Side-chain edits in a minibinder against a bacterial zinc ribbon protein

The target was a bacterial zinc ribbon domain-containing protein, possibly one domain of a larger chain. Its site spanned strands and loops near the N-terminus and the helices that follow them.

Target: MMIKCDRCGHEGDGEEFRVIGNVMCCGPLVFRACPSCGNPVICDRQEMREEVENTARDISRRIEAAIQCGDASQARELLKDLSFLNQCLNLDAISDYVREKKREINRLERASASS

Starting 84-residue binder: GARRMLRKMKELYEKAERGGGVSEEEIDRAFRRMARWAGRNPSFKNLAPPFFAAARRWRSSREEAIELLRELIPVFEEILKEQQ

Co-folded model of the target and the binder:
Amino acid sequence: MMIKCDRCGHEGDGEEFRVIGNVMCCGPLVFRACPSCGNPVICDRQEMREEVENTARDISRRIEAAIQCGDASQARELLKDLSFLNQCLNLDAISDYVREKKREINRLERASASS
Amino acid sequence: GARRMLRKMKELYEKAERGGGVSEEEIDRAFRRMARWAGRNPSFKNLAPPFFAAARRWRSSREEAIELLRELIPVFEEILKEQQ
Repeated sequence: MMIKCDRCGHEGDGEEFRVIGNVMCCGPLVFRACPSCGNPVICDRQEMREEVENTARDISRRIEAAIQCGDASQARELLKDLSFLNQCLNLDAISDYVREKKREINRLERASASS
Repeated sequence: GARRMLRKMKELYEKAERGGGVSEEEIDRAFRRMARWAGRNPSFKNLAPPFFAAARRWRSSREEAIELLRELIPVFEEILKEQQ
């Protein structure tokens, strides 16, 4: 098994990377330490990405629900989470969604303040 | 820092395992705070996705979220050792 460190670029056989832990309930995720820099690396990046994408979809659904209920505060907090998660995904579609929902939440907050 | 975050992880795990009155919203907020903190710290950034997943899974299975936290604590401890 070939592993490449995403911090320093060290590449080597998986046995060179010491296992530091396992996370089984998100799918089998094995964390290993880079022998050169100590950076934790994940051996199954595809499964991790799918879990993160599922999480992003869940956050989006909750944002829509909060806006529908008029809860601008919760919608804004969830939007911050989605923006932060997108730093890991780096998807333009999510960036566009965040920009659009910021405007919608701002309108909702103005409507609430006028009441 | 990192040691304070680890202490908070352990405290949350112990409280949740005991079945104390930790609300769903409180747990969700804690996991999201942990995820945001991890993503801002280069040595811990690869822990951010599991923390967000824990927040999502708490709503469907408390046991899975607690188990995820239990599994993440020793990983966090090993990362701290590498920084010393």

All structures and affinity changes were computed, reflecting a model's assessment of each interface rather than any measurement. The starting design had no reliably predicted binding mode. Each variant was built on, and compared with, the best design so far, called the incumbent.

E71D/I79F, both in binder helix 4, left predicted affinity essentially unchanged. Asp71 lay against target Val23, and Phe79 against target Ile20, Phe31 and Pro40, but these contacts brought no advantage and the edits were dropped.

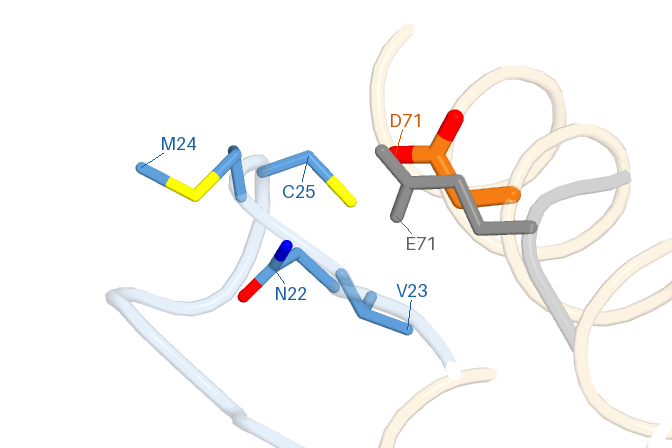
E71D is shown near target Asn22, Val23, Met24 and Cys25, with the old side chain gray, the new one orange and target residues blue. Only one of the repeated predictions is pictured each time, with dashes for its possible hydrogen bonds; only those that persist from model to model count as bonds in the text.

S43N/P50F was expected to enhance affinity and became the incumbent. Phe50, in binder helix 3, settled among target Cys26, Leu29, Phe31, Ile42 and Met48, while the loop residue Asn43 only grazed target Arg7 and Pro40. An aromatic ring suits such a hydrophobic patch, and removing proline may have steadied the helix, although neither edit was tested alone.

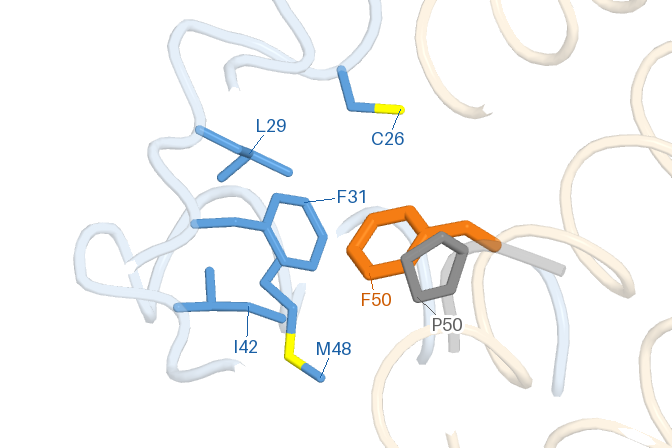
P50F is shown with target Cys26, Leu29, Phe31, Ile42 and Met48.

K45Q/E67A had little effect on predicted affinity and was not kept. Binder position 45 lost its faint contact with target Gln87 and Cys88, position 67 largely withdrew from target Cys25, and binder Pro49 left target Leu85. These contacts appeared dispensable.

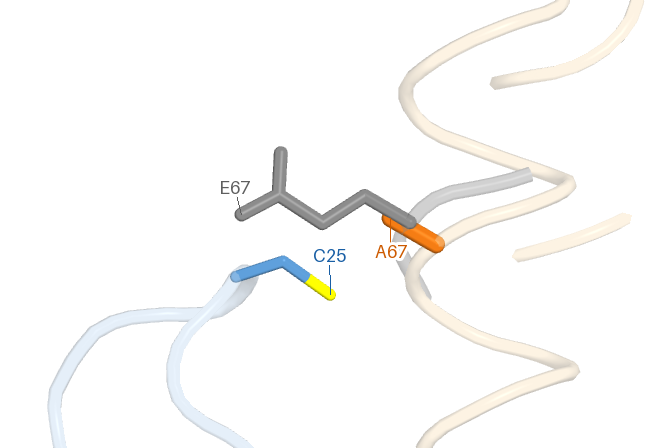
E67A is shown beside target Cys25.

With R57M/E71Q, predicted affinity was lower. Binder Arg57 had formed a salt bridge with target Glu51 and a hydrogen bond to the Cys25 backbone; methionine could make neither and hardly reached the surface. Binder Gln71 kept the glutamate's contact with target Val23 and hydrogen bond to the Met24 backbone, but lost the bond to Cys25. Either edit could have been responsible.

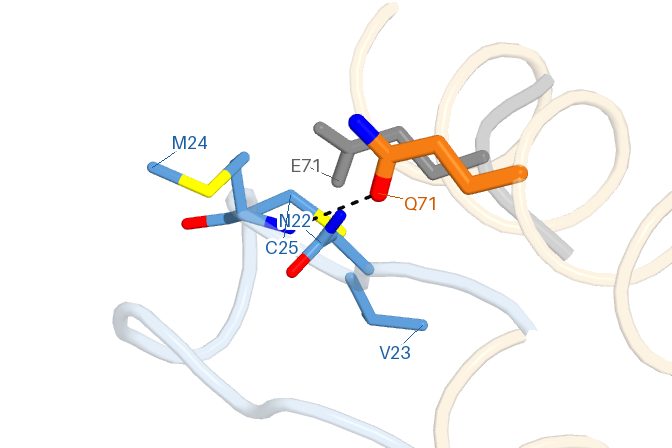
E71Q is shown with target Asn22, Val23, Met24 and Cys25.

L47Y/L68V was expected to reduce affinity, and the binder could no longer be placed reliably. Its Leu47 had rested on target Phe31, and its Leu68 on target Cys25 and Cys26. Tyrosine may have been too bulky, or valine too short, to replace this packing.

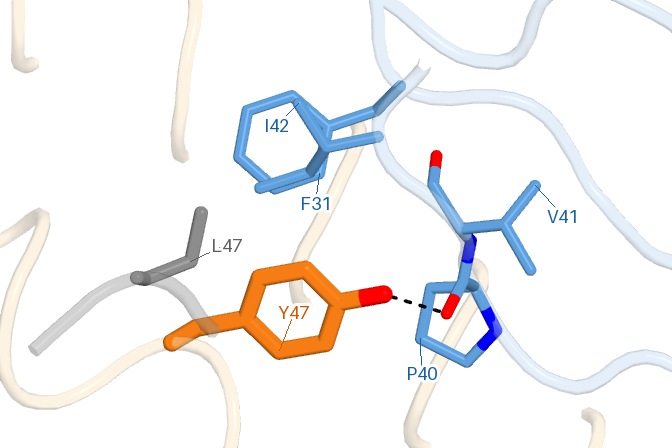
L47Y is shown near target Phe31, Pro40, Val41 and Ile42.

K45R made no appreciable difference to predicted affinity and was set aside. Like the lysine, binder Arg45 only brushed target Gln87, consistent with a peripheral position.

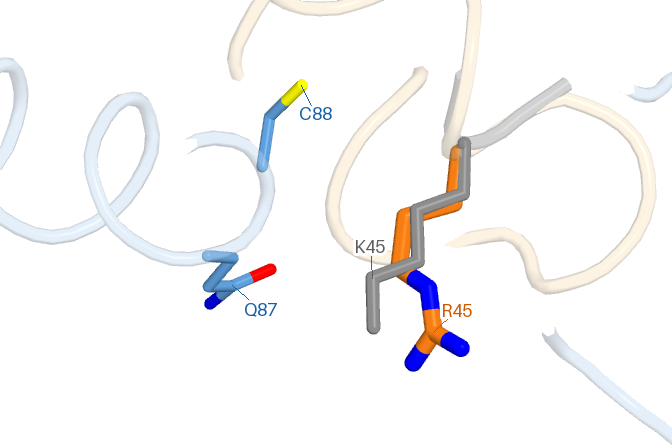
K45R is shown near target Gln87 and Cys88.

Predicted affinity also held steady with F52L, which was not adopted. Binder Leu52 retained the phenylalanine's packing against target Asp81 and Leu85 but lost Phe84, suggesting that a smaller hydrophobic side chain sufficed.

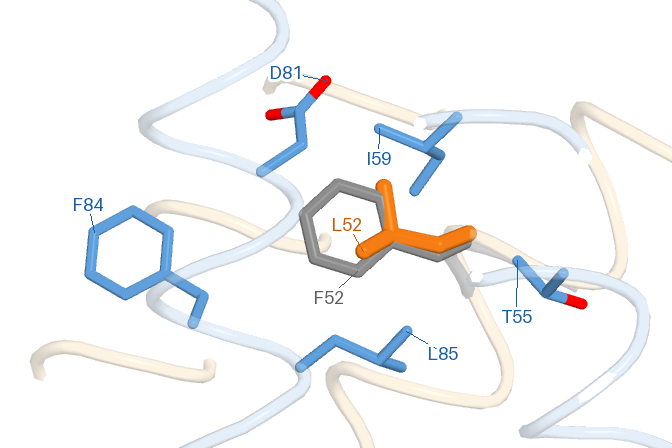
F52L is shown with target Thr55, Ile59, Asp81, Phe84 and Leu85.

R57Q/R59Q lowered predicted affinity and left the binding mode uncertain. The binder's arginines in helix 3 had paired with target Glu51 and Asp58, respectively. Neutral glutamines cannot form those salt bridges, which plausibly outweighed any relief of repulsion between binder Arg59 and target Arg62.

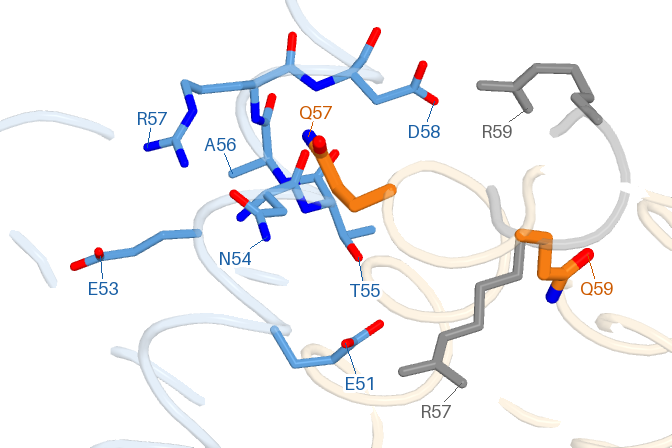
R57Q/R59Q, laid onto the earlier design's pose, is shown with target Glu51, Asn54, Thr55, Asp58 and their neighbors.

For V75I/I79T, predicted affinity was far higher, and this variant became the incumbent. In binder helix 4, Ile75 kept the valine's contacts with target Gly21 and Phe31 and extended to Ile20, which the smaller Thr79 relinquished while staying on Pro40. Binder Leu68 also gained target Val23, and binder Glu82 gained target Gly38, although some contacts with target Cys25 and Leu85 disappeared. The paired size changes may have seated the helix better on the strands.

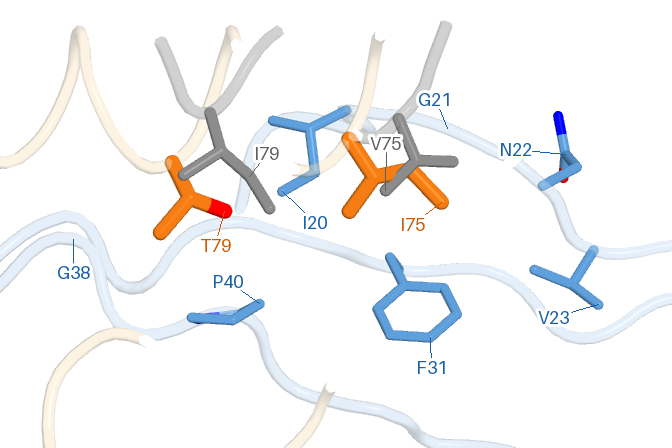
V75I/I79T is shown with target Ile20, Gly21, Asn22, Val23, Phe31, Gly38 and Pro40.

R32W/A53Y was expected to reduce affinity sharply. In binder helix 2, Arg32 had formed a salt bridge with target Asp81, whereas tryptophan found no stable partner. The bridges from binder Asp28 to target Arg62 and binder Arg36 to target Asp81 vanished too. Binder Tyr53 lay on target Cys26, where alanine had touched Glu51. Loss of the charged network was a likely cause, though the tyrosine's bulk may have contributed.

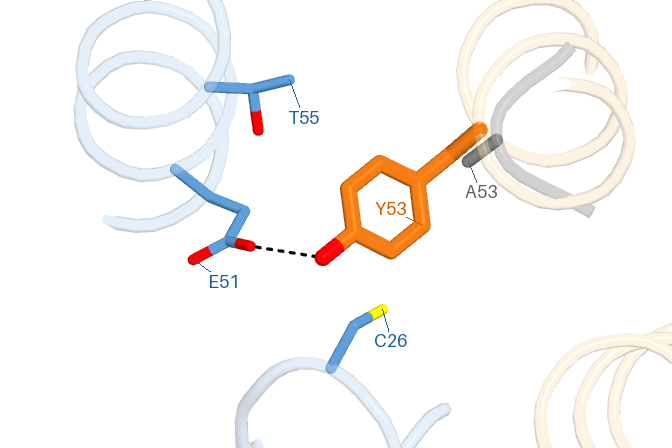
A53Y is shown with target Cys26, Glu51 and Thr55, with the old binder laid onto the new pose.

P49A alone gave a much lower predicted affinity, with no dependable binding mode. Binder Pro49, early in helix 3, had packed against target Val52 and Cys88. Its ring probably supplied both a close fit and a backbone constraint that alanine lacked.

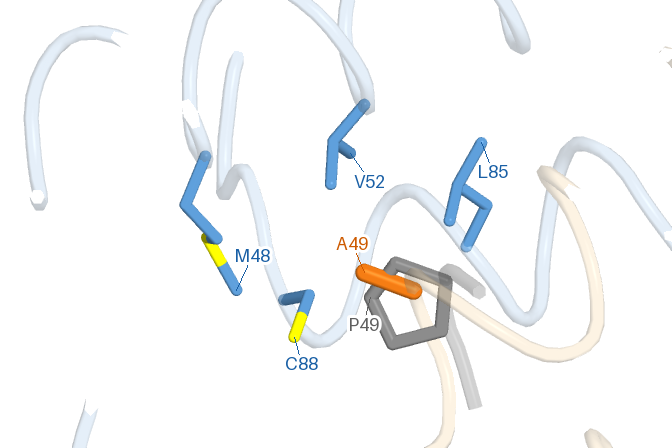
P49A is shown near target Met48, Val52, Leu85 and Cys88.

R57K left predicted affinity about level and was not retained. Binder Lys57 preserved the salt bridge with target Glu51, so arginine's particular shape seemed unnecessary.

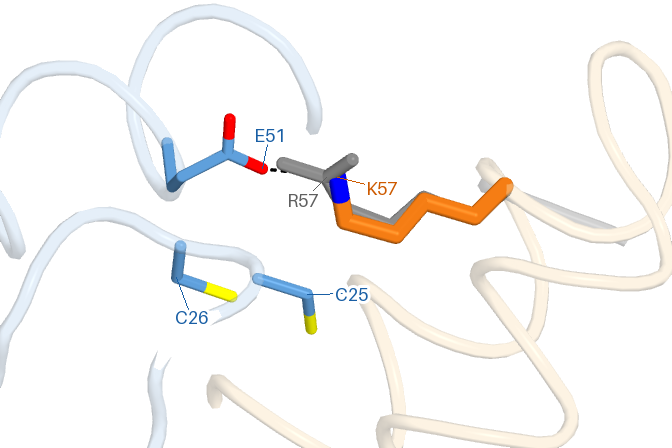
R57K is shown with target Cys25, Cys26 and Glu51.

A53I/R57F raised predicted affinity and was carried forward. Binder Ile53 added target Cys26 to the alanine's contact with Glu51, while binder Phe57 gave up the Glu51 salt bridge and packed on target Cys25. Binder Phe50 also gained target Val23. A charge at position 57 was therefore not essential, apparently because nonpolar packing by the pair could replace it.

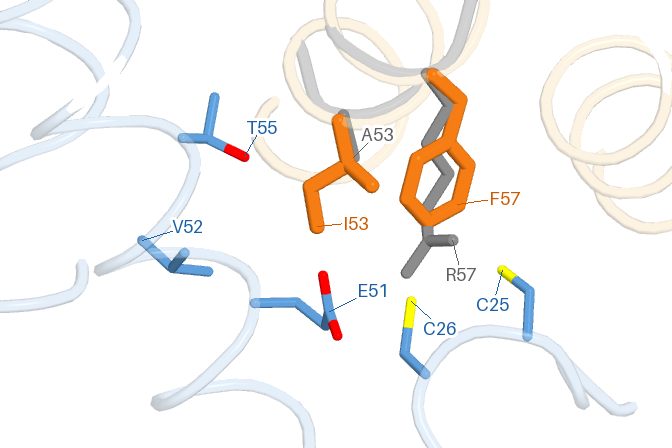
A53I/R57F is shown with target Cys25, Cys26, Glu51, Val52 and Thr55.

F52L, repeated on this incumbent, again produced no clear change in predicted affinity and was dropped. Binder Leu52 held target Asp81 and Leu85 but not Phe84, which now met binder Ala48 and Pro49 instead of Arg36 and Arg40.

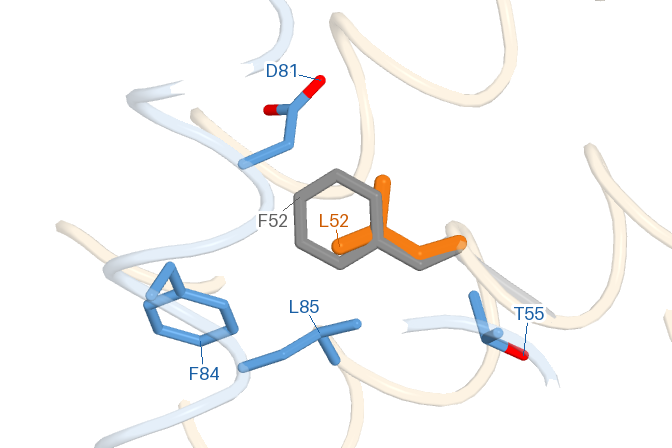
F52L is shown with target Thr55, Asp81, Phe84 and Leu85.

F52L/I53T was expected to reduce affinity. Binder Leu52 touched target Ile59, Asp81 and Leu85, while binder Thr53 traded packing on target Cys26 and Glu51 for a hydrogen bond to Thr55. Because F52L alone had been neutral, the loss pointed to I53T, whose polar contact apparently failed to compensate for the missing hydrophobic surface.

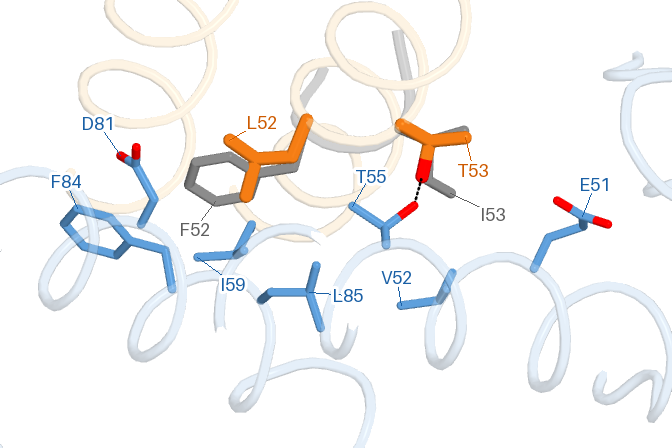
F52L/I53T is shown with target Glu51, Val52, Thr55, Ile59, Asp81, Phe84 and Leu85.

With G39A, predicted affinity was higher, and the edit was kept. Gly39 in binder helix 2 had scarcely reached target Phe84, whereas the alanine methyl packed against it. Alanine's greater helix propensity may also have helped.

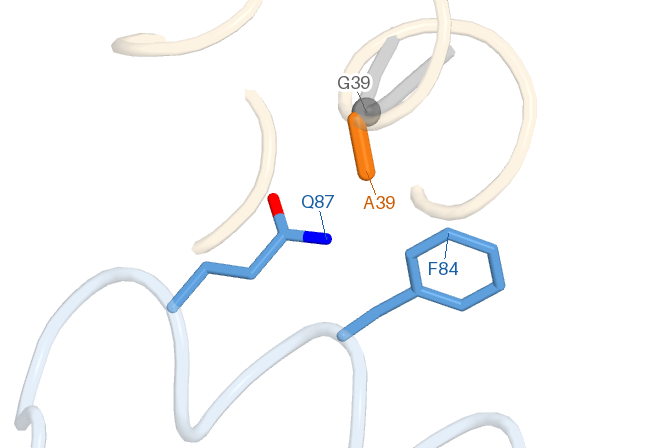
G39A is shown with target Phe84 and Gln87.

The best design overall carried G39A/S43N/P50F/A53I/R57F/V75I/I79T. Its predicted affinity was far higher than that of the start, and its interface was modelled with confidence.

Final binder: GARRMLRKMKELYEKAERGGGVSEEEIDRAFRRMARWAARNPNFKNLAPFFFIAARFWRSSREEAIELLRELIPIFEETLKEQQ

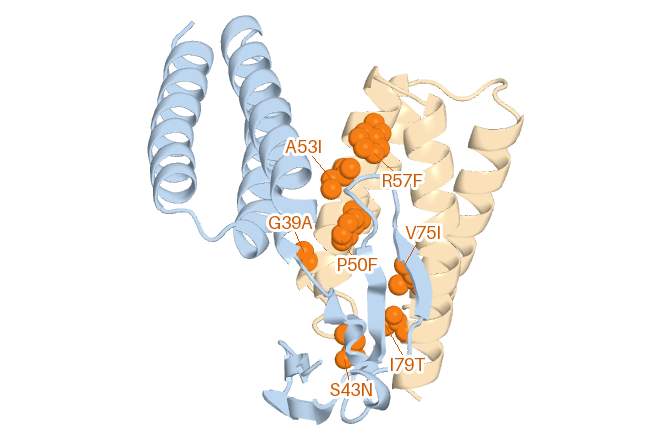
The final complex is shown with the target pale blue, the binder pale orange and the side chains that differ from the start as orange spheres.

The predictions favored a hydrophobic center with charged contacts alongside. At the center, binder Phe50 covered target Val23, Leu29, Phe31, Ile42 and Met48, supported by proline at binder position 49, isoleucine at 53 and, in that pairing, phenylalanine at 57. The target's strands and nearby loop suited leucines at binder positions 47 and 68 and the Ile75/Thr79 combination. Target Phe84 favored alanine over glycine at binder position 39, while position 52 accepted phenylalanine or leucine and position 45 tolerated lysine, arginine or glutamine.

Around this center, binder Arg32, Arg36, Arg56 and Arg59 paired with target Asp81, Glu51 and Asp58, and binder Asp28, Glu78 and Glu82 with target Arg62 and Arg18, although none was tested singly. The predictions argued against replacing binder Pro49 with alanine or placing threonine at 53 and, on the evidence of paired edits only, against disturbing the leucines at 47 and 68 or removing salt bridges without supplying new packing.